The target is the serine/threonine-protein kinase BSK from Brassica.

Target sequence: MNLCRRKNKSTDSFEEWMEEVKDIQEVRKHGDQAFLEQDFETAIHCYSQFIDSRRTVYPSVYARRSLCYLFCNQPDRALYDGMIAQEVFPDWPTAFYLQSVALYIQIKYDHLILLIL

Starting minibinder: MKKKKKKKFKKEIKKLQKRLKKLLKKAKKIQKEAKKNKKNKKKNKKKLMIIFKKIIAVLYELLKVEKMIEMV

The two are predicted to dock like this:
């Protein structure tokens, strides 16, 4: 009985895919550690790498990067990430509050009166 | 995760959300006061900045707790 199906390309592709997932998860974990250490610039870098390498939108990663942008005084970018997080997870209060805060800061700097709160 | 620990984190999330709502209400009140009273505009600007820093800090704690229960 000759069973050589175990060396097919689909099996190798799955193992390669699993290794890529591990590598990307380590990037996300590095970002999470930087987030806990309040190294928000490093966290942004790591979360951006993770987001760019994945086709699936992870709303929690967008929300954490959004908050990092708020700490780094980049409310425009924080708003965008908050909007993406809410689009994927519409009933998540944290994504709404991130957007609300980003808009409030943005209006203050630009002296706009437009409120979505 | 144990059921007790998850329930504790959910209770903490509700507490943080309540604090966040109070801070946003306070910011809105100060913004209204700043529109009516130009004399105190600089002082009210400082008050708003302090409140926004507190709001961002609460959001930081909220995201940490939400991560602990893996809410994505």
């Amino acid at each position: 009985m000759n069973l050589c199906r175990r060396k097919n390309k689909s099996t190798d592709s799955f193992e390669e895919w699993m290794e890529e997932v591990k590598d990307i998860q380590e990037v996300r974990k590095h970002g999470d550690q930087a987030f806990l250490e309040q190294d928000f610039e490093t966290a942004i870098h790591c979360y951006s790498q993770f987001i760019d390498s994945r086709r699936t939108v992870y709303p929690s990663v967008y929300a954490r990067r959004s908050l990092c942008y708020l700490f780094c005084n980049q409310p425009d970018r924080a708003l965008y990430d908050g909007m993406i997080a809410q689009e994927v997870f519409p009933d998540w209060p944290t994504a709404f509050y991130l957007q609300s805060v980003a808009l409030y800061i943005q209006i203050k700097y630009d002296h706009l009166i437009l409120l979505i709160l | 995760m144990k059921k007790k620990k998850k329930k504790k984190f959910k209770k903490e999330i509700k507490k943080l959300q309540k604090r966040l709502k109070k801070l946003l209400k306070k910011a809105k009140k100060i913004q209204k006061e700043a529109k009516k009273n130009k004399k105190n505009k600089k002082k009210n600007k400082k008050k708003l900045m302090i409140i926004f820093k507190k709001i961002i800090a609460v959001l930081y704690e909220l995201l940490k707790v939400e991560k602990m229960i893996e809410m994505v």

All structures and outcomes here were computed rather than measured, with each effect taken from a comparison of predicted interfaces.

## Design 1

The predicted effect of L20Y/I55F/Y60L on binding, judged against the starting baseline, was a reduction. Binder Tyr60 had sat among target Phe35, Gln38, Phe40, Leu67 and Phe71, hydrogen bonding to the backbone of Phe35 and Leu36. Leucine reached only Phe35 and Leu67. That loss probably outweighed the new packing of binder Phe55 on target Val101. Binder position 20 stayed against target Tyr97.

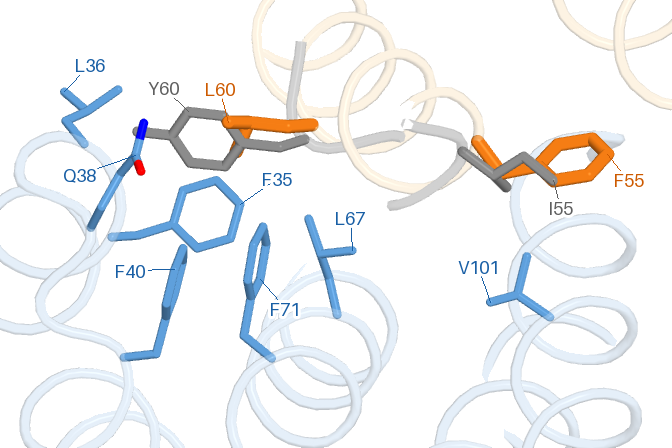
Y60L and I55F near target Phe35, Leu67, Phe71 and Val101, with old side chains gray, new ones orange and target residues blue. Each close-up shows one of several predicted models, with close polar atoms joined by dashes; some don't hold up in repeat predictions, and the text doesn't count them.

## Design 2

As far as predicted binding went, A27Y/F52L/V72I was neutral. Binder Tyr27 newly reached target Tyr104, and binder Leu52 kept that contact while adding target Ile105, suggesting that position 52 did not need a ring. The binder's last residue left target Pro59. The baseline was retained.

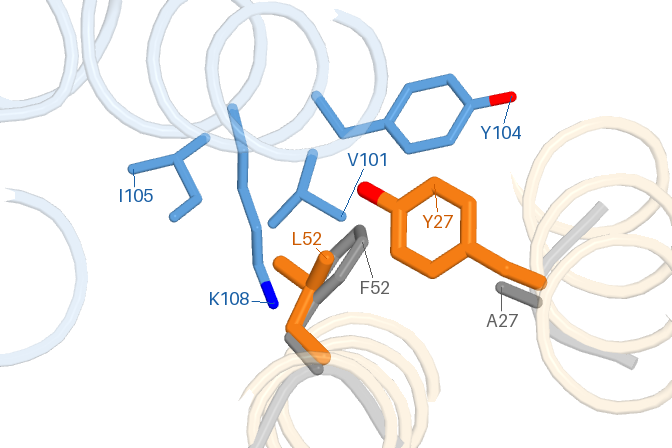
F52L and A27Y beside target Val101, Tyr104, Ile105 and Lys108.

## Design 3

Variant L59A/Y60Q/K64R gave a large loss in predicted affinity. It could not be placed reliably on the target, so its contacts were unknown. In the baseline, binder Leu59 had rested on target Tyr97 and Leu98. Shortening it while removing the neighbouring ring plausibly stripped away too much hydrophobic surface.

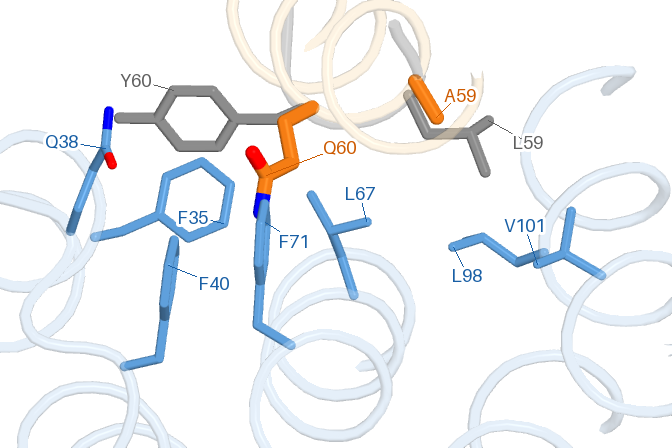
Y60Q and L59A laid onto the earlier pose, near target Phe35, Leu67, Phe71 and Leu98.

## Design 4

Swapping in K21V/L48E/V72S left predicted binding about equal, and the baseline stood. Binder Leu48 had touched target Tyr104, whereas glutamate only grazed target Lys108. Binder Val21 and Ser72 made no lasting contact. These positions appeared tolerant, although new contacts elsewhere may have compensated.

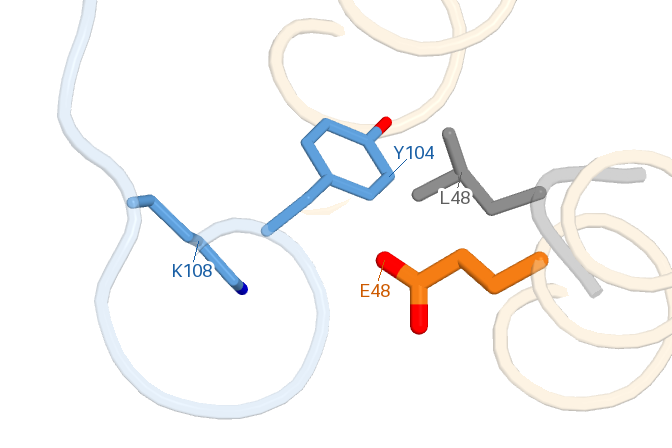
L48E with target Tyr104 and Lys108.

## Design 5

With A27S/F52N/L62A, the binder was predicted to bind more loosely. Its Asn52 still met target Tyr104, but offered the ring a small polar amide, and its Ala62 scarcely reached target Thr94, which leucine had covered. Either loss of nonpolar surface could have been responsible. Binder Ser27 stayed off the interface.

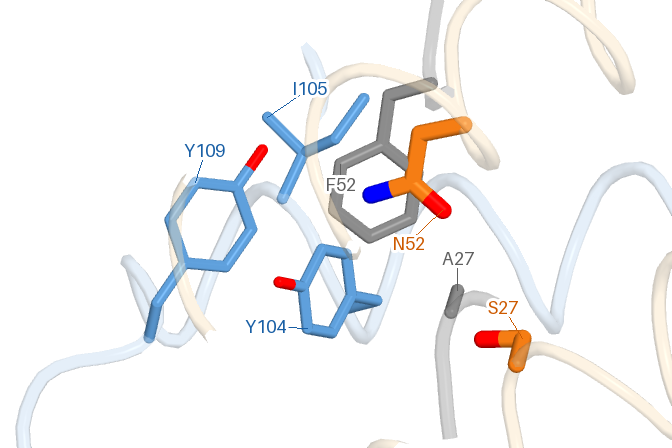
F52N and A27S near target Tyr104, Ile105 and Tyr109.

## Design 6

The I55V/L59Q/E66T change hurt predicted binding badly. The pose shifted, and binder Gln59 kept target Tyr97 but lost Leu98. Binder Glu66 had hydrogen bonded to target Trp92 and Thr94, and the shorter threonine engaged neither. The missing bonds and a polar group on a greasy surface were both likely costs.

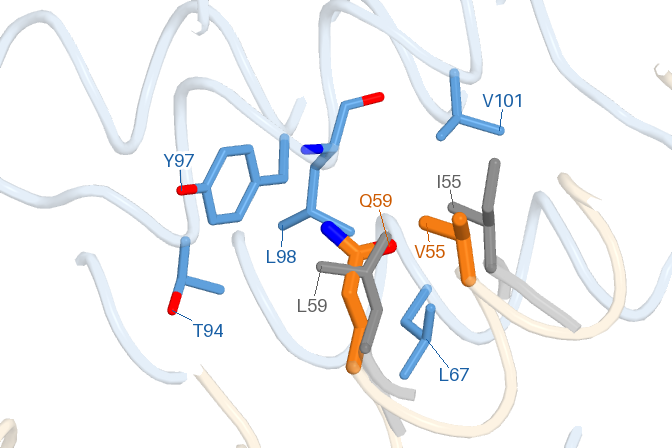
L59Q and I55V among target Thr94, Tyr97, Leu98 and Val101.

## Design 7

Against the baseline, the computed effect of I56V/Y60N/M71Y was a large reduction in binding. Binder Asn60 retained only target Phe35 and Leu67, without tyrosine's hydrogen bonds, and binder Val56 held target Phe71 but lost Leu70. The smaller side chains apparently left this phenylalanine-rich pocket underfilled.

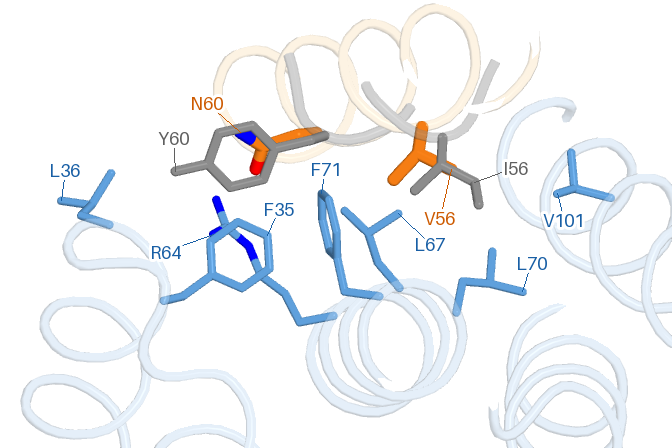
Y60N and I56V by target Phe35, Leu67, Leu70 and Phe71.

## Design 8

For modelled binding, L24I/K28R/L62M was detrimental. Binder Ile24 kept target Tyr97 and added Leu115, and binder Arg28 brushed the target's C-terminal leucines. Binder Met62, like alanine before it, lost most of its contact with target Thr94. These mixed changes did not clearly explain the decline.

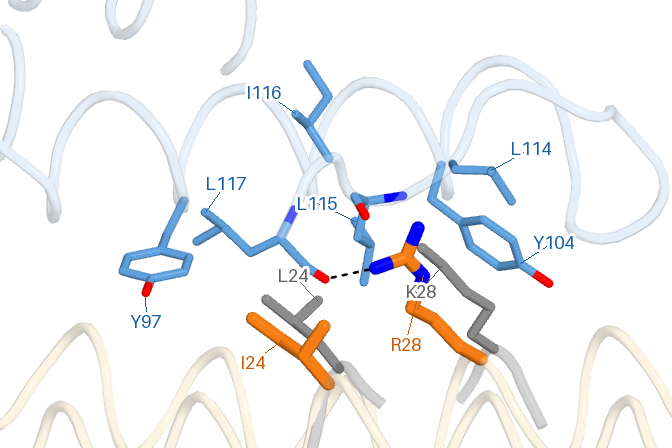
K28R and L24I with target Tyr97, Leu114, Leu115 and Leu117.

## Design 9

Variant K28G/L59Y/Y60N brought a steep loss of predicted affinity. No dependable pose emerged from which to read contacts. The binder again lacked its ring at position 60, while tyrosine may have crowded the space at 59 and glycine may have weakened the first helix.

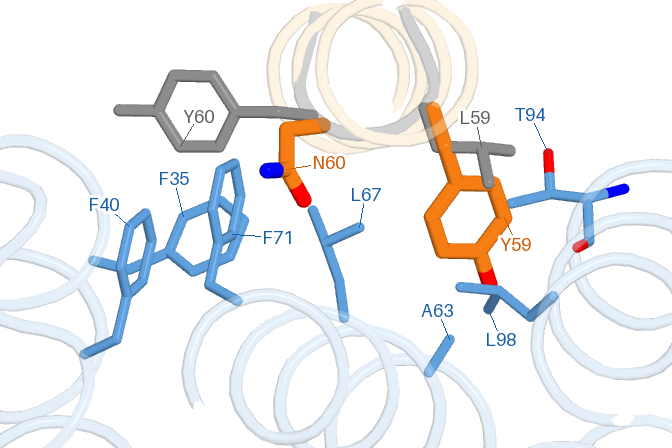
L59Y and Y60N superimposed on the earlier pose, near target Phe35, Leu67, Thr94 and Leu98.

## Design 10

Introducing Q31S/L59K/E66M made for a much weaker predicted binder. It adopted a different pose, with its Lys59 forming a hydrogen bond to target Gln106 and a salt bridge to target Asp110. Binder Met66 lay on target Phe96, Gln99 and Leu103, and the bonds to Trp92 and Thr94 were gone. A charge at position 59 probably suited the original hydrophobic site poorly.

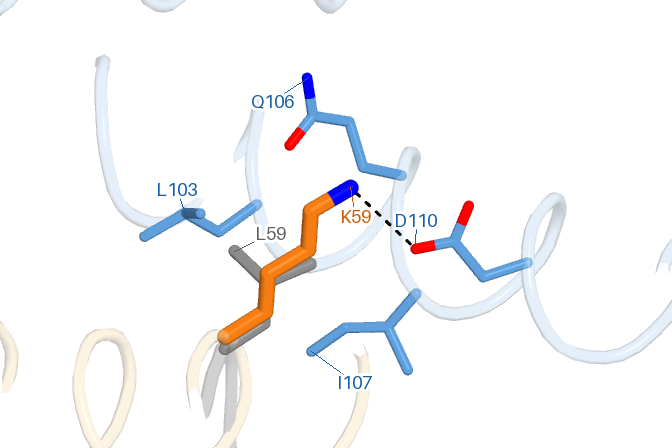
L59K with the old binder laid onto the new pose, beside target Leu103, Gln106, Ile107 and Asp110.

## Design 11

The binder carrying Q17D/L20E/K64L was expected to hold the target far more loosely. Its Leu64 added target Phe35 to the existing Leu36 contact, and its Asp17 gained a backbone hydrogen bond with target Tyr97. However, binder Glu20 put a charge against that tyrosine and the pose shifted, giving up packing on target Trp92 and Thr94 and a salt bridge to Asp32. No single substitution could be blamed.

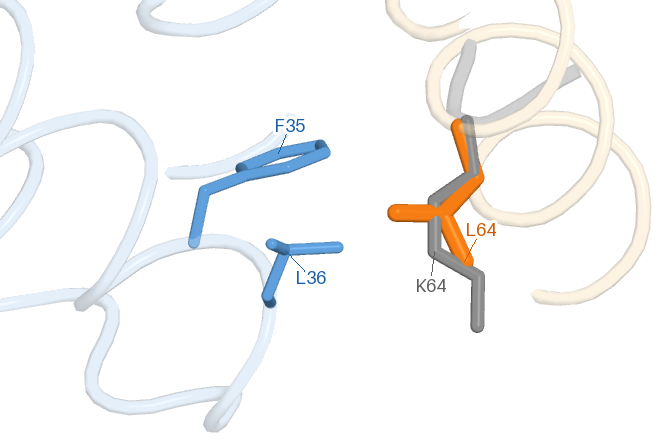
K64L next to target Phe35 and Leu36.

## Design 12

The L59I/K67M/V72A change was neutral for predicted binding and was not kept. Binder Ile59 preserved the contacts with target Tyr97 and Leu98 and added Leu67, consistent with a site suited to medium aliphatic side chains. Binder Met67 exchanged lysine's salt bridge to target Asp32 for packing on Phe35 and Leu36, so the charge seemed replaceable.

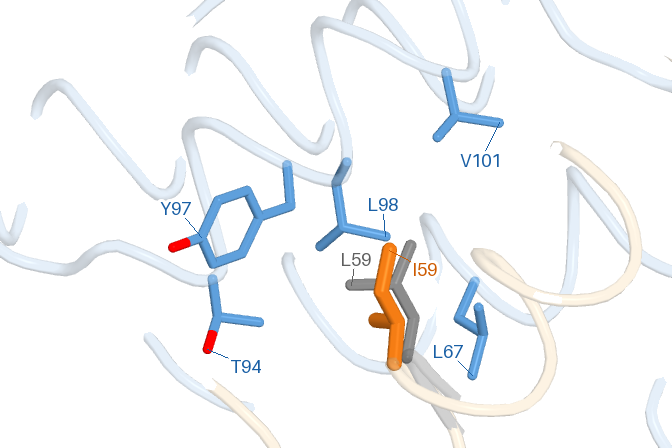
L59I among target Leu67, Tyr97 and Leu98.

## Design 13

Relative to the baseline, K28L/Y60W/K67N reduced predicted binding. Binder Trp60 covered the same pocket as tyrosine but lost the hydrogen bond to target Leu36, and binder Leu28 found target Ile113. Binder Asn67 kept target Arg64 but lost Asp32 without gaining other packing. That loss or the bulkier ring may have been the cost.

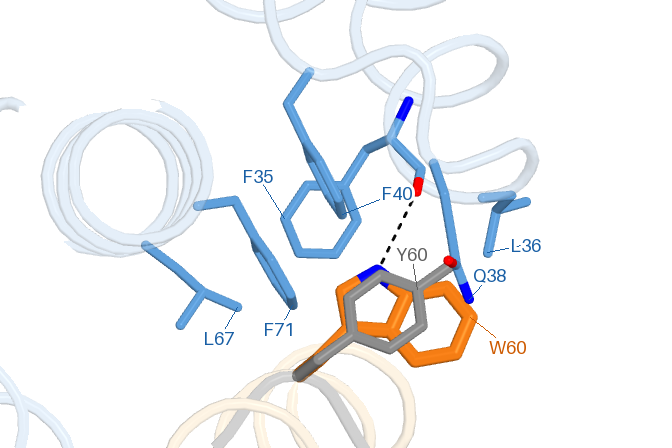
Y60W with target Phe35, Leu36, Phe40, Leu67 and Phe71.

## Design 14

In terms of predicted binding, Y60F/L63M/K67L was beneficial, and it became the baseline. Binder Phe60 kept all of tyrosine's packing partners, suggesting that the ring mattered more than the hydrogen bonds. The binder's flexible Met63 traded target Trp92 for Leu98, and its Leu67 lay against target Asp32, Leu36 and Arg64. Binder Glu70 gained a hydrogen bond to target Ser60. Better nonpolar fit was a plausible cause, though no substitution was tested alone.

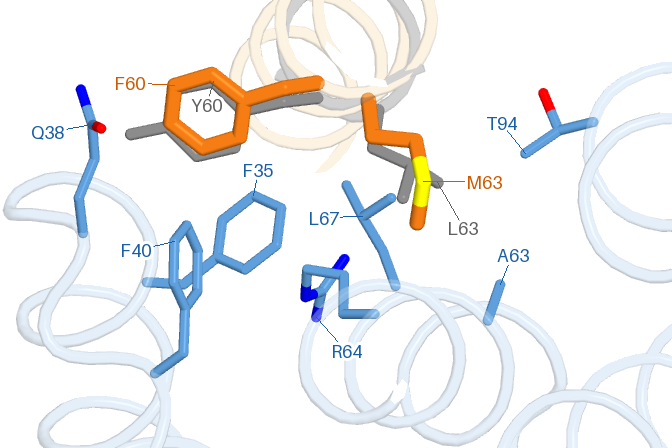
Y60F and L63M among target Phe35, Phe40, Ala63, Arg64, Leu67 and Thr94.

## Design 15

Variant L24N/L48F/F52I produced a gain in predicted affinity over the new baseline and was carried forward. Binder Asn24 gave up target Phe96, kept Tyr97 and formed a hydrogen bond to Tyr104. Binder Phe48 and Ile52 also met that Tyr104, with Ile52 exchanging target Val101 for Ile105. Binder Ala27 joined them, so the group may have enclosed the tyrosine more snugly.

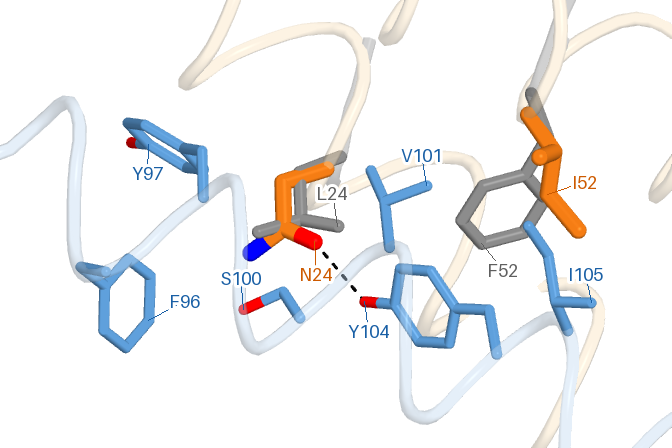
L24N and F52I near target Tyr97, Val101, Tyr104 and Ile105.

## Design 16

Adding Q17L/Q31F/A34I left an about equally good predicted binder, and the baseline was unchanged. Binder Leu17 touched target Pro93 as glutamine had, binder Phe31 reached target Tyr109, and binder Ile34 had no stable partner. Extra hydrophobic surface at the rim appeared to add little.

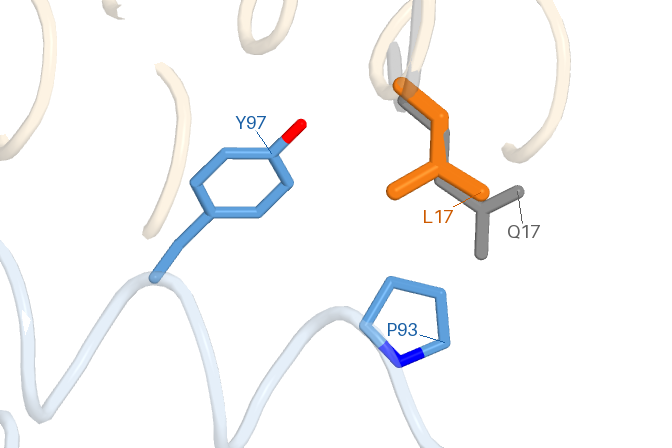
Q17L beside target Pro93 and Tyr97.

## Final design and target preferences

Design 15 was the best overall, combining Y60F/L63M/K67L with L24N/L48F/F52I. It was predicted to bind far better than the start, with a confidently modelled interface.

Final sequence: MKKKKKKKFKKEIKKLQKRLKKLNKKAKKIQKEAKKNKKNKKKNKKKFMIIIKKIIAVLFELMKVELMIEMV

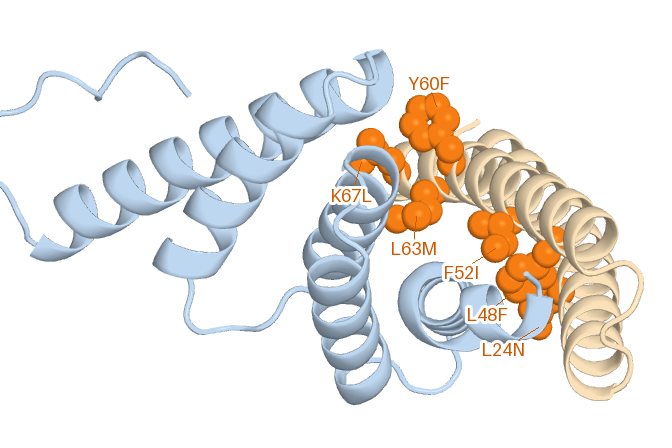
The whole final complex, with the target pale blue, the binder pale orange and side chains that differ from the start as orange spheres.

The predictions favored a hydrophobic face on the binder's second helix. Position 60 did best with phenylalanine or tyrosine in the pocket lined by target Phe35, Phe40, Leu67 and Phe71. Position 59 suited leucine or isoleucine against target Tyr97 and Leu98. Methionine at 63 and leucine at 67 extended that face in the best design.

Around target Tyr104, the favored combination was hydrophobic residues at binder positions 48 and 52 with a hydrogen-bonding asparagine at 24. Polar contacts bordered the other end, from binder Glu66 to target Trp92 and Thr94, and from binder Glu70 to target Ser60 and Arg64.

Because substitutions came in groups, preferences at single positions remained inferences. The predictions disfavored designs with tiny, polar, charged or aromatic residues at binder position 59, or with nonaromatic residues or tryptophan at 60. They also went against designs that replaced binder Leu20, Leu62, Lys64 or Glu66, or put asparagine at 52 or 67.